Researcher: The target is a BLUF domain-containing protein from Brevundimonas.

Target sequence: MLYRVIYAAEALGATGTSVLSLAQILGVSERNNARDEITSRMLIHAGQVLQAAEGQRGDLDRLQKRLMADPRLGDLRILSDRPIISRSFTETMGLRRLSRGVADAVLAGRPLWELSPSQAEALLDDSSQPLSAVA

Starting minibinder: MNEEEFRRIFRELVGDEEIMEIIKETIEEFGEKLVEKILNQEELSPEEEAKLLKVLKKKLKKMGKDEDKAYELKYVLKFVIQEMNQ

The two are predicted to dock like this:
Amino acid sequence: MLYRVIYAAEALGATGTSVLSLAQILGVSERNNARDEITSRMLIHAGQVLQAAEGQRGDLDRLQKRLMADPRLGDLRILSDRPIISRSFTETMGLRRLSRGVADAVLAGRPLWELSPSQAEALLDDSSQPLSAVA
Amino acid sequence: MNEEEFRRIFRELVGDEEIMEIIKETIEEFGEKLVEKILNQEELSPEEEAKLLKVLKKKLKKMGKDEDKAYELKYVLKFVIQEMNQ
Repeated sequence: MLYRVIYAAEALGATGTSVLSLAQILGVSERNNARDEITSRMLIHAGQVLQAAEGQRGDLDRLQKRLMADPRLGDLRILSDRPIISRSFTETMGLRRLSRGVADAVLAGRPLWELSPSQAEALLDDSSQPLSAVA
Repeated sequence: MNEEEFRRIFRELVGDEEIMEIIKETIEEFGEKLVEKILNQEELSPEEEAKLLKVLKKKLKKMGKDEDKAYELKYVLKFVIQEMNQ
């Protein structure tokens, strides 16, 4: 049975200011997701990380343990954990960035962990990014 | 690309000379079109992502390094390119 879990965390590298630290988090995560058949998308904004991951329960549980143990991430929170019928993501790690307009409209200064599960999914889903349409 | 600025920024952000050369060579091989997409913060296609990983893995293998580092180096490459636009 497939699940989708949405995590929010603080990137402690943002407080220590290390681009290399972030690249290591992303690279290790992508490699492990490829091995474990996890598809995912990640959004990084203002030192905060939002990640949705799709896969089998055992694989997602291992991912969660890796995230909880990573000293470069703090305050890990689960915003949503639910069964799904099929994957929405094709990427093993799809990095997303918020445009200034989307950030202002959706967040209005709030942190990522205050998003509802549906708001978090909308931000991570290409097919439902109405404010990022190209003119 | 201003090579002196690239080397200065790269040393400041990463500090590994072997990795610096791999990234520099990959940028030159990858091509201006894809570099421009990264500068404009545009998403690469799955095909372009796979090609970037292939190039990085090949260069790592040639230097006797772990090919799985290609995943990290892909993000280093993207971040360094974006920093040069500053």

Modeller: All structures and binding changes here are computed predictions, not measurements.

Researcher: The first mutant changes binder valine 14 to isoleucine and glutamate 72 to histidine. Val14 has no steady contact, while Glu72, in helix 5, rests against target Gln24. What happens?

Modeller: Computed binding goes down sharply, and no reliable bound arrangement emerges. Either substitution could be responsible.

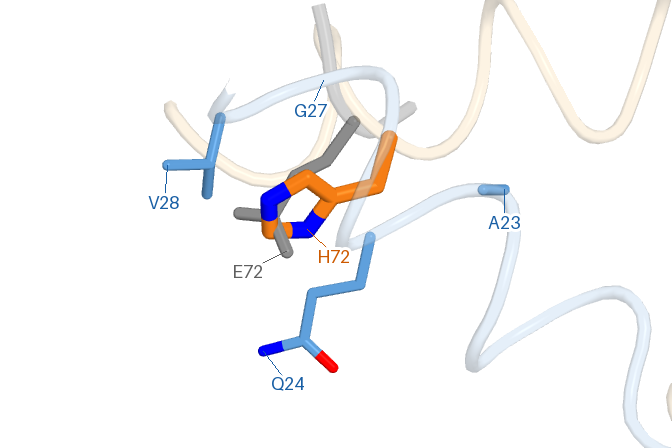
Binder glutamate 72 to histidine, with the old side chain gray, the new one orange, and target Ala23, Gln24, Gly27 and Val28 blue. Here and below, any dashes link polar atoms that lie close in one sampled model; the text follows the consensus of the predictions, so the two can differ.

Researcher: What about glutamate 72 to tyrosine with glutamate 43 to aspartate? Glu43, in a binder loop, forms a salt bridge with target Arg96.

Modeller: That ranks lower than the starting baseline. The binder shifts, and its Tyr72 meets target Leu20, Ala23 and Gln24. Asp43 keeps the bridge, but it and binder Glu49 now lie near target Glu91, so repulsion may outweigh the added packing.

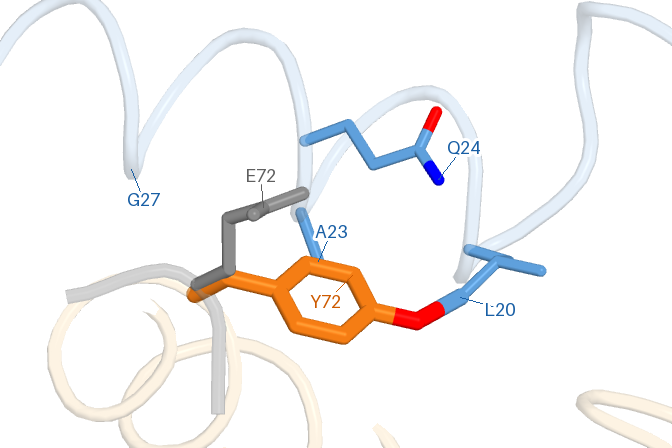
Glutamate 72 to tyrosine, beside target Leu20, Ala23, Gln24 and Gly27.

Researcher: Binder Lys74, in helix 5, makes a salt bridge with target Glu30. How does lysine 74 to aspartate fare?

Modeller: It is a large predicted loss, and the binder cannot be placed with confidence. Attraction to Glu30 has probably become repulsion.

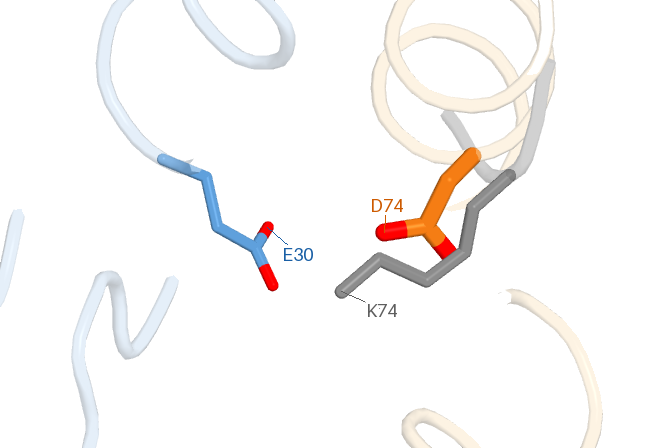
Lysine 74 to aspartate, laid onto the earlier pose near target Glu30.

Researcher: And lysine 74 to arginine, at that same bridge?

Modeller: This too is predicted to bind far more weakly, with no dependable pose. Positive charge alone seems insufficient, and the site may need lysine's compact, flexible tip.

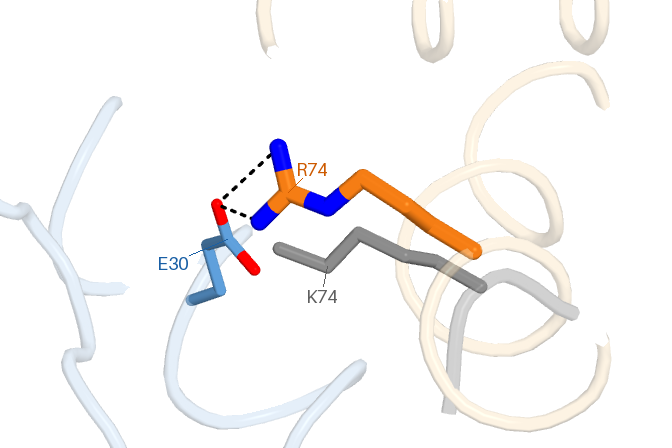
Lysine 74 to arginine, with target Glu30.

Researcher: Binder Val76, also in helix 5, only grazes target Leu20 and Ala23. What does valine 76 to aspartate do?

Modeller: The mutant ranks far lower, and its placement is uncertain. A charge is probably costly beside this nonpolar patch, and aspartate also suits helices poorly.

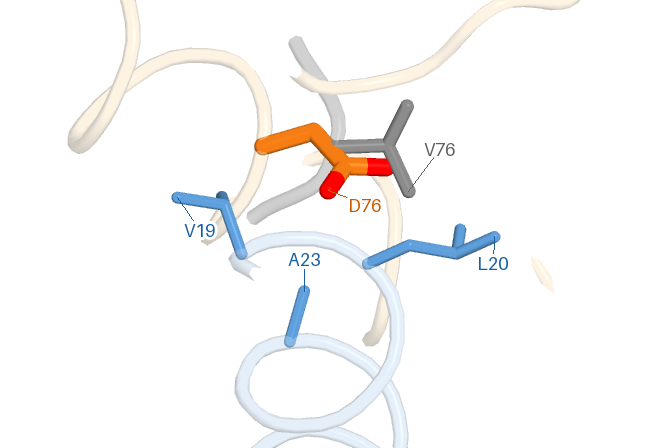
Valine 76 to aspartate, near target Val19, Leu20 and Ala23.

Researcher: Take lysine 33 to glutamate with glutamine 82 to methionine. Binder Lys33, in helix 3, has no steady contact, and Gln82, in helix 5, hydrogen-bonds to target Arg97.

Modeller: Computed binding goes up, and both substitutions enter the baseline. Met82 lies against target Leu95 and Arg97, while Glu33 still has no steady partner. The pose shifts: binder Val14 reaches target Leu20, binder Gln41 bonds to the backbone of target Arg97, and binder Glu43 bridges to target Arg41. Methionine's nonpolar packing plausibly helps, but neither substitution is tested alone.

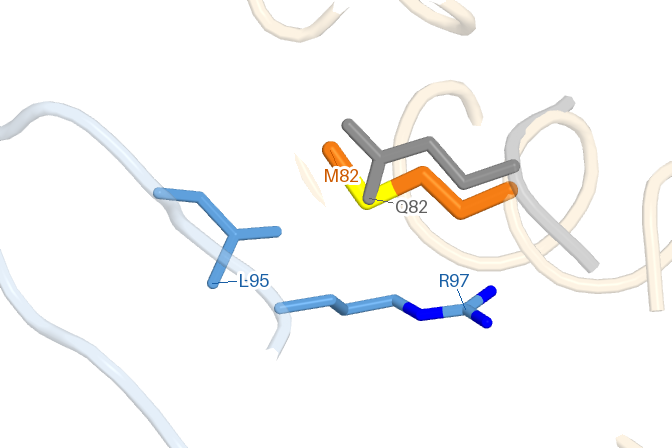
Glutamine 82 to methionine by target Leu95 and Arg97, with the old binder laid onto the new pose.

Researcher: What of leucine 13 to tyrosine with glutamate 43 to arginine? Binder Leu13, in helix 1, touches target Val19. Glu43, besides its bridge, bonds to target Thr90 and rests on Glu91.

Modeller: The pair is predicted to destabilize the complex greatly. Tyr13 still touches Val19, and Arg43 still reaches Thr90 and Glu91, but it faces the positive target Arg41. That repulsion is a likely cause, though tyrosine may contribute.

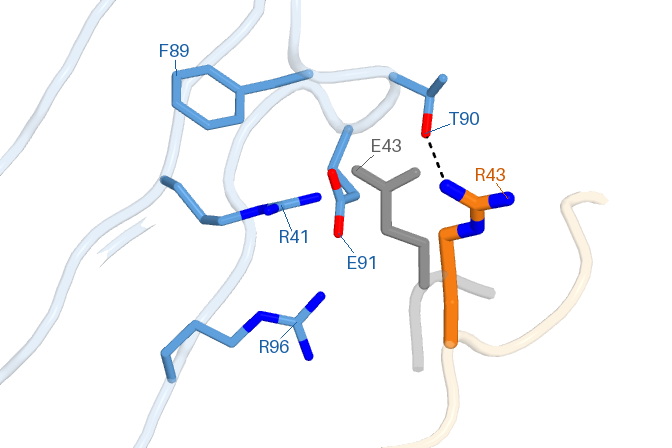
Glutamate 43 to arginine, among target Arg41, Phe89, Thr90, Glu91 and Arg96.

Researcher: Consider glutamine 41 to glutamate with tyrosine 75 to phenylalanine. Gln41, in the binder loop, packs and hydrogen-bonds with target Arg96 and Arg97. Binder Tyr75, in helix 5, sits among target Ala23, Leu26, Gly27, Glu30, Met93 and Leu95, bonding to Glu30 and the Met93 backbone.

Modeller: The predicted loss is large. Phe75 keeps the packing but lacks the hydroxyl for those bonds, and Glu41 merely leans on Arg97. Lost hydrogen bonds at either site could explain it.

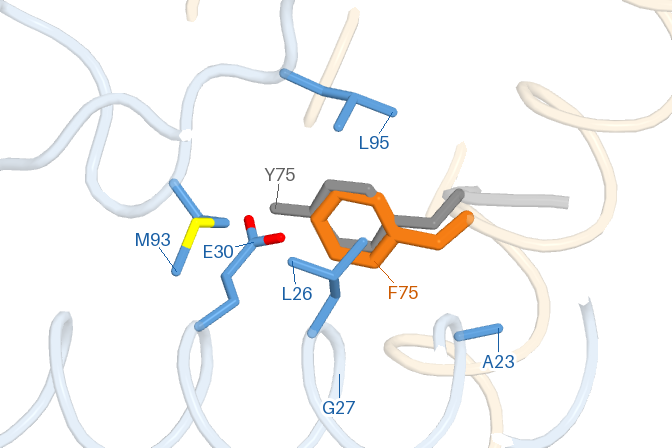
Tyrosine 75 to phenylalanine, amid target Leu26, Glu30, Met93 and Leu95.

Researcher: And glutamine 41 to glutamate alone, beside those two arginines?

Modeller: Computed binding goes down steeply again. Glu41 only brushes target Arg96, Arg97 and Ser127. Despite the positive neighbours, the site appears to need glutamine's amide, which can donate a hydrogen bond to backbone as glutamate cannot.

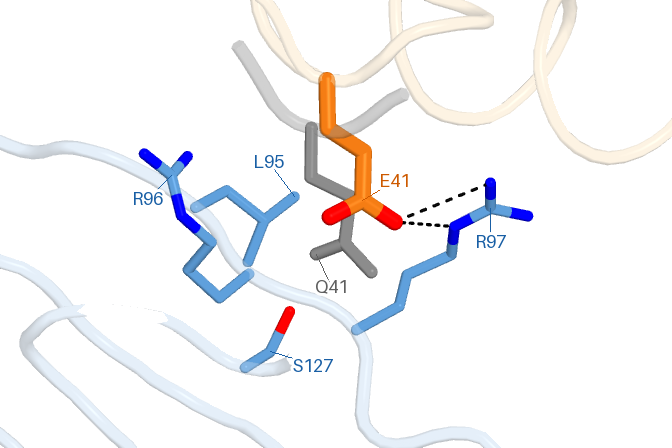
Glutamine 41 to glutamate, near target Leu95, Arg96, Arg97 and Ser127.

Researcher: How about asparagine 40 to tryptophan with lysine 74 to proline? Binder Asn40, in helix 3, skims target Ser128, and Lys74 holds its bridge to target Glu30.

Modeller: It ranks far lower, without a trustworthy pose. Proline removes the charge and probably distorts helix 5, while tryptophan's share is unknown.

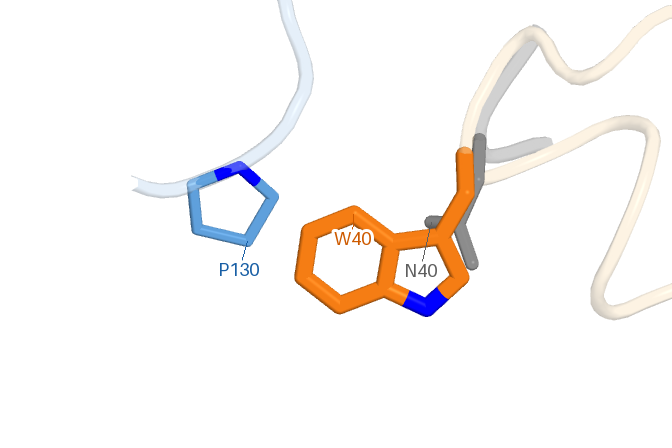
Asparagine 40 to tryptophan, laid onto the earlier pose near target Pro130.

Researcher: Binder Phe79, in helix 5, nestles against target Val19, Leu22, Leu26 and Leu95. What follows from phenylalanine 79 to leucine?

Modeller: Computed binding is about unchanged, so the baseline keeps phenylalanine. Leu79 trades target Leu26 for Ala23 and retains the rest, suggesting that this patch needs nonpolar bulk more than an aromatic ring.

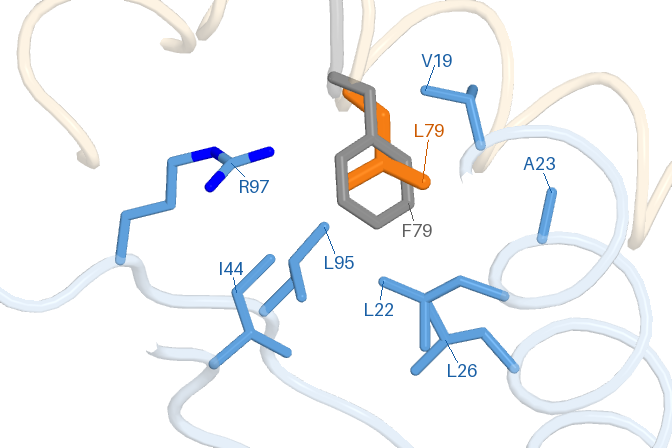
Phenylalanine 79 to leucine, among target Val19, Leu22, Ala23, Leu26 and Leu95.

Researcher: On the same helix, Tyr71 lies across target Gly27, Glu30 and Arg31. What about tyrosine 71 to glutamate?

Modeller: That is predicted to bind much more weakly, and no clear pose remains. It probably gives up a broad packing surface while bringing negative charge close to Glu30.

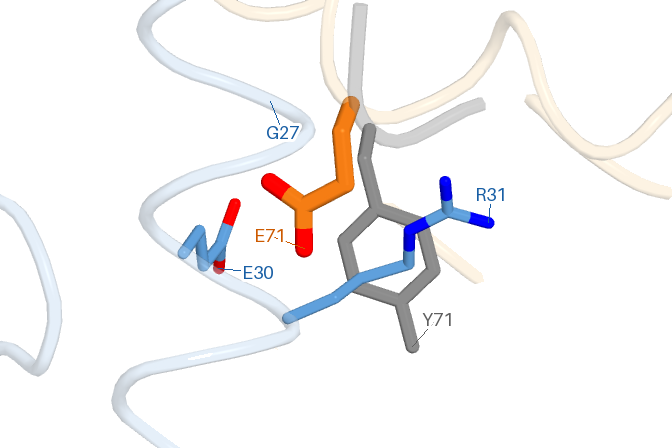
Tyrosine 71 to glutamate, laid onto the earlier pose by target Gly27, Glu30 and Arg31.

Researcher: Suppose glutamine 41 to glutamate comes with glutamate 72 to histidine. Gln41 bonds to target Arg96 and Arg97, and binder Glu72 now touches target Ala23 and Gln24.

Modeller: A large predicted loss results. Glu41 holds Arg97 but loses Arg96. His72 adds target Gly27, while binder Tyr71 slips off target Glu30. Glu41 alone already costs heavily, so histidine's effect is unclear.

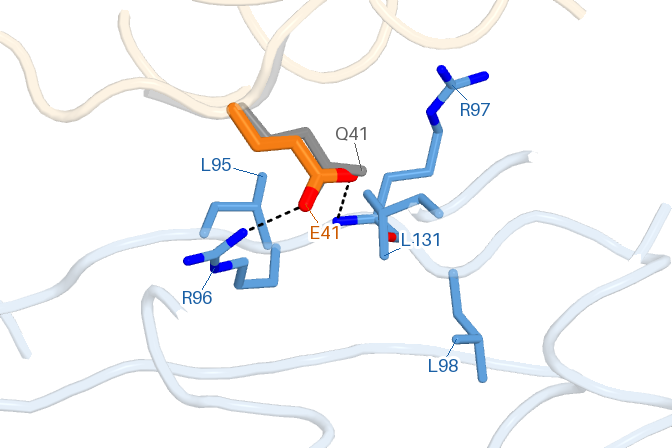
Glutamine 41 to glutamate, with target Leu95, Arg96, Arg97, Leu98 and Leu131.

Researcher: And glutamate 72 to leucine by itself, against target Ala23 and Gln24?

Modeller: It ranks lower. Leu72 touches the same residues, so the contacts do not explain the drop.

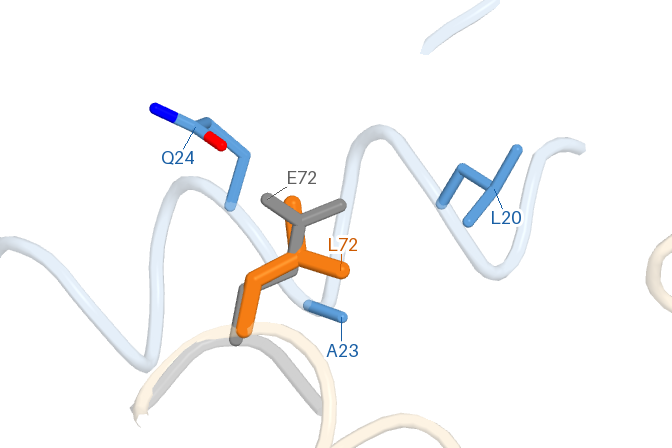
Glutamate 72 to leucine, beside target Leu20, Ala23 and Gln24.

Researcher: Binder Glu49, in helix 4, sits near target Glu30 and Glu91. What does glutamate 49 to asparagine do?

Modeller: It is predicted to bind far more tightly and becomes the baseline. Asn49 hydrogen-bonds to Glu91, and binder Glu43 gains packing against target Phe89 and Thr90, plus a bond to the Glu91 backbone. A neutral amide likely relieves repulsion and lets the neighbouring loop settle.

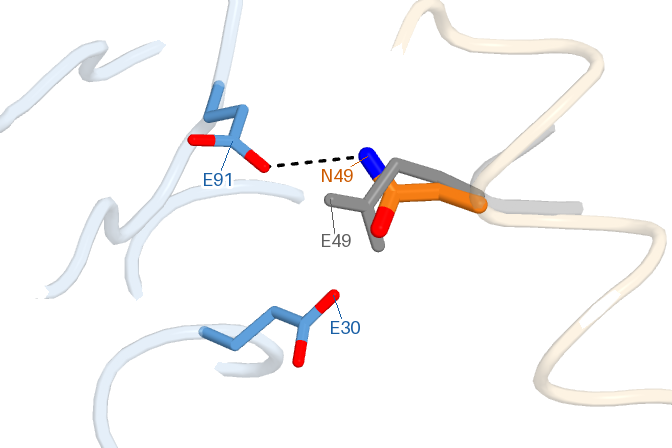
Glutamate 49 to asparagine, with target Glu30 and Glu91.

Researcher: What about leucine 53 to valine with tyrosine 75 to phenylalanine? Binder Leu53, in helix 4, scarcely reaches target Glu30, while Tyr75 bonds to it and to the target's Met93 backbone.

Modeller: Computed binding goes down. Val53 has no steady contact, and Phe75 packs without those bonds. Binder Phe79 gains target Ala23 and Ile44, but binder Leu39, Asn40 and Gln41 lose hydrogen bonds to the target's tail, at Leu131, Ser128 and Gln129. The missing bonds may outweigh the extra packing.

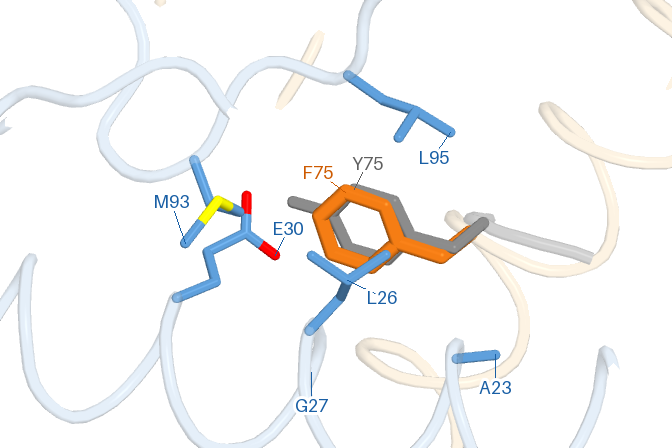
Tyrosine 75 to phenylalanine, near target Ala23, Leu26, Glu30 and Met93.

Researcher: And tyrosine 75 to phenylalanine alone, in that same pocket?

Modeller: This is also predicted to destabilize the complex. The ring's packing stays, but the hydroxyl's bonds and the same tail bonds vanish. The hydroxyl therefore seems to matter, perhaps by fixing the binder's orientation.

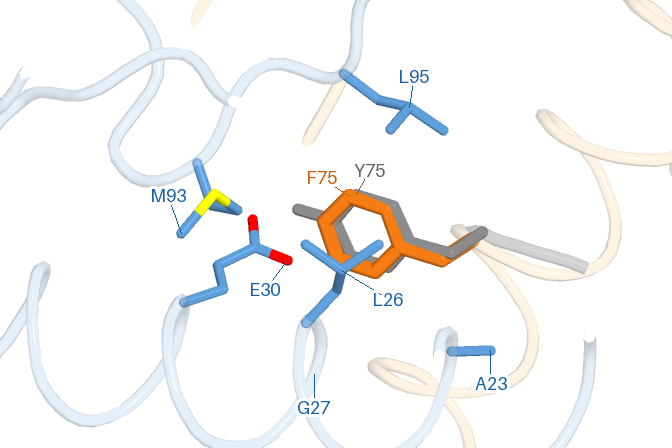
Tyrosine 75 to phenylalanine, among target Gly27, Glu30, Met93 and Leu95.

Researcher: How do isoleucine 19 to phenylalanine and leucine 44 to isoleucine fare together? Binder Ile19, in helix 2, grazes target Leu20, and Leu44, in the binder loop, bonds through its backbone to target Glu91.

Modeller: The mutant ranks about level, and the baseline stays. Phe19 has no steady contact, Ile44 only brushes Glu91, and those tail bonds are lost again. A hydrogen bond from binder Asn49 to target Glu30 and a salt bridge from binder Glu83 to target Arg97 may compensate.

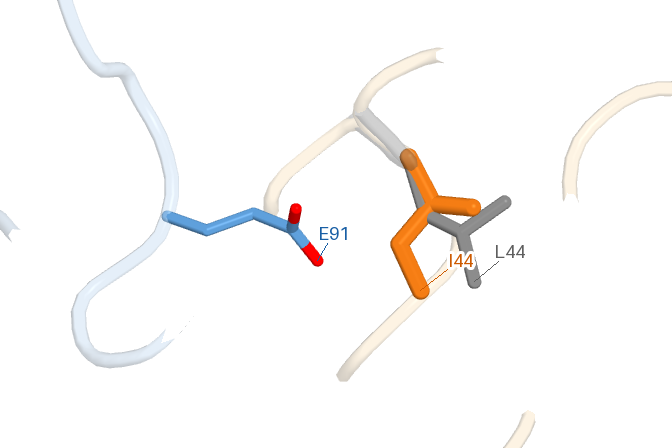
Leucine 44 to isoleucine, beside target Glu91.

Researcher: Which design is best overall?

Modeller: The one carrying lysine 33 to glutamate, glutamine 82 to methionine and glutamate 49 to asparagine. It ranks far higher than the start, and its interface is confidently predicted.

Final sequence: MNEEEFRRIFRELVGDEEIMEIIKETIEEFGEELVEKILNQEELSPEENAKLLKVLKKKLKKMGKDEDKAYELKYVLKFVIMEMNQ

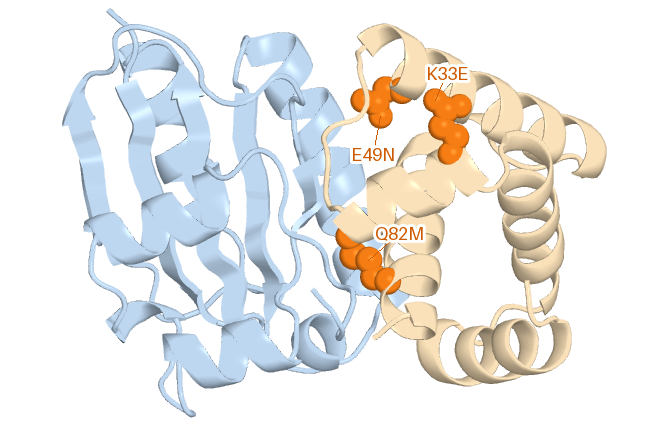
The whole final complex, with the target pale blue, the binder pale orange and side chains that differ from the start as orange spheres.

Researcher: What does this target want from a binder?

Modeller: The predictions favor laying binder helix 5 along the target surface from Val19 to Arg31. On the binder, that means Tyr71 for broad packing, Lys74 for the bridge to target Glu30, and Tyr75 for both its ring and its hydroxyl. Position 79 takes phenylalanine or leucine against the nonpolar patch. Met82 fits beside target Leu95, Arg97 and Leu131, though its own contribution is unproven. No mutant replacing binder Glu72 matches its baseline.

They also favor a second, polar grip from the binder's loop and helix 4: Gln41 bonding to target backbone, Glu43 pairing with target Arg41, and neutral Asn49 facing the target's acidic Glu30 and Glu91.

They argue against acidic side chains at binder positions 41, 49, 71, 74 and 76, against arginine at 74 and against removing the Tyr75 hydroxyl. Arginine at 43 and proline at 74 also look unfavorable, although each appears only alongside another substitution.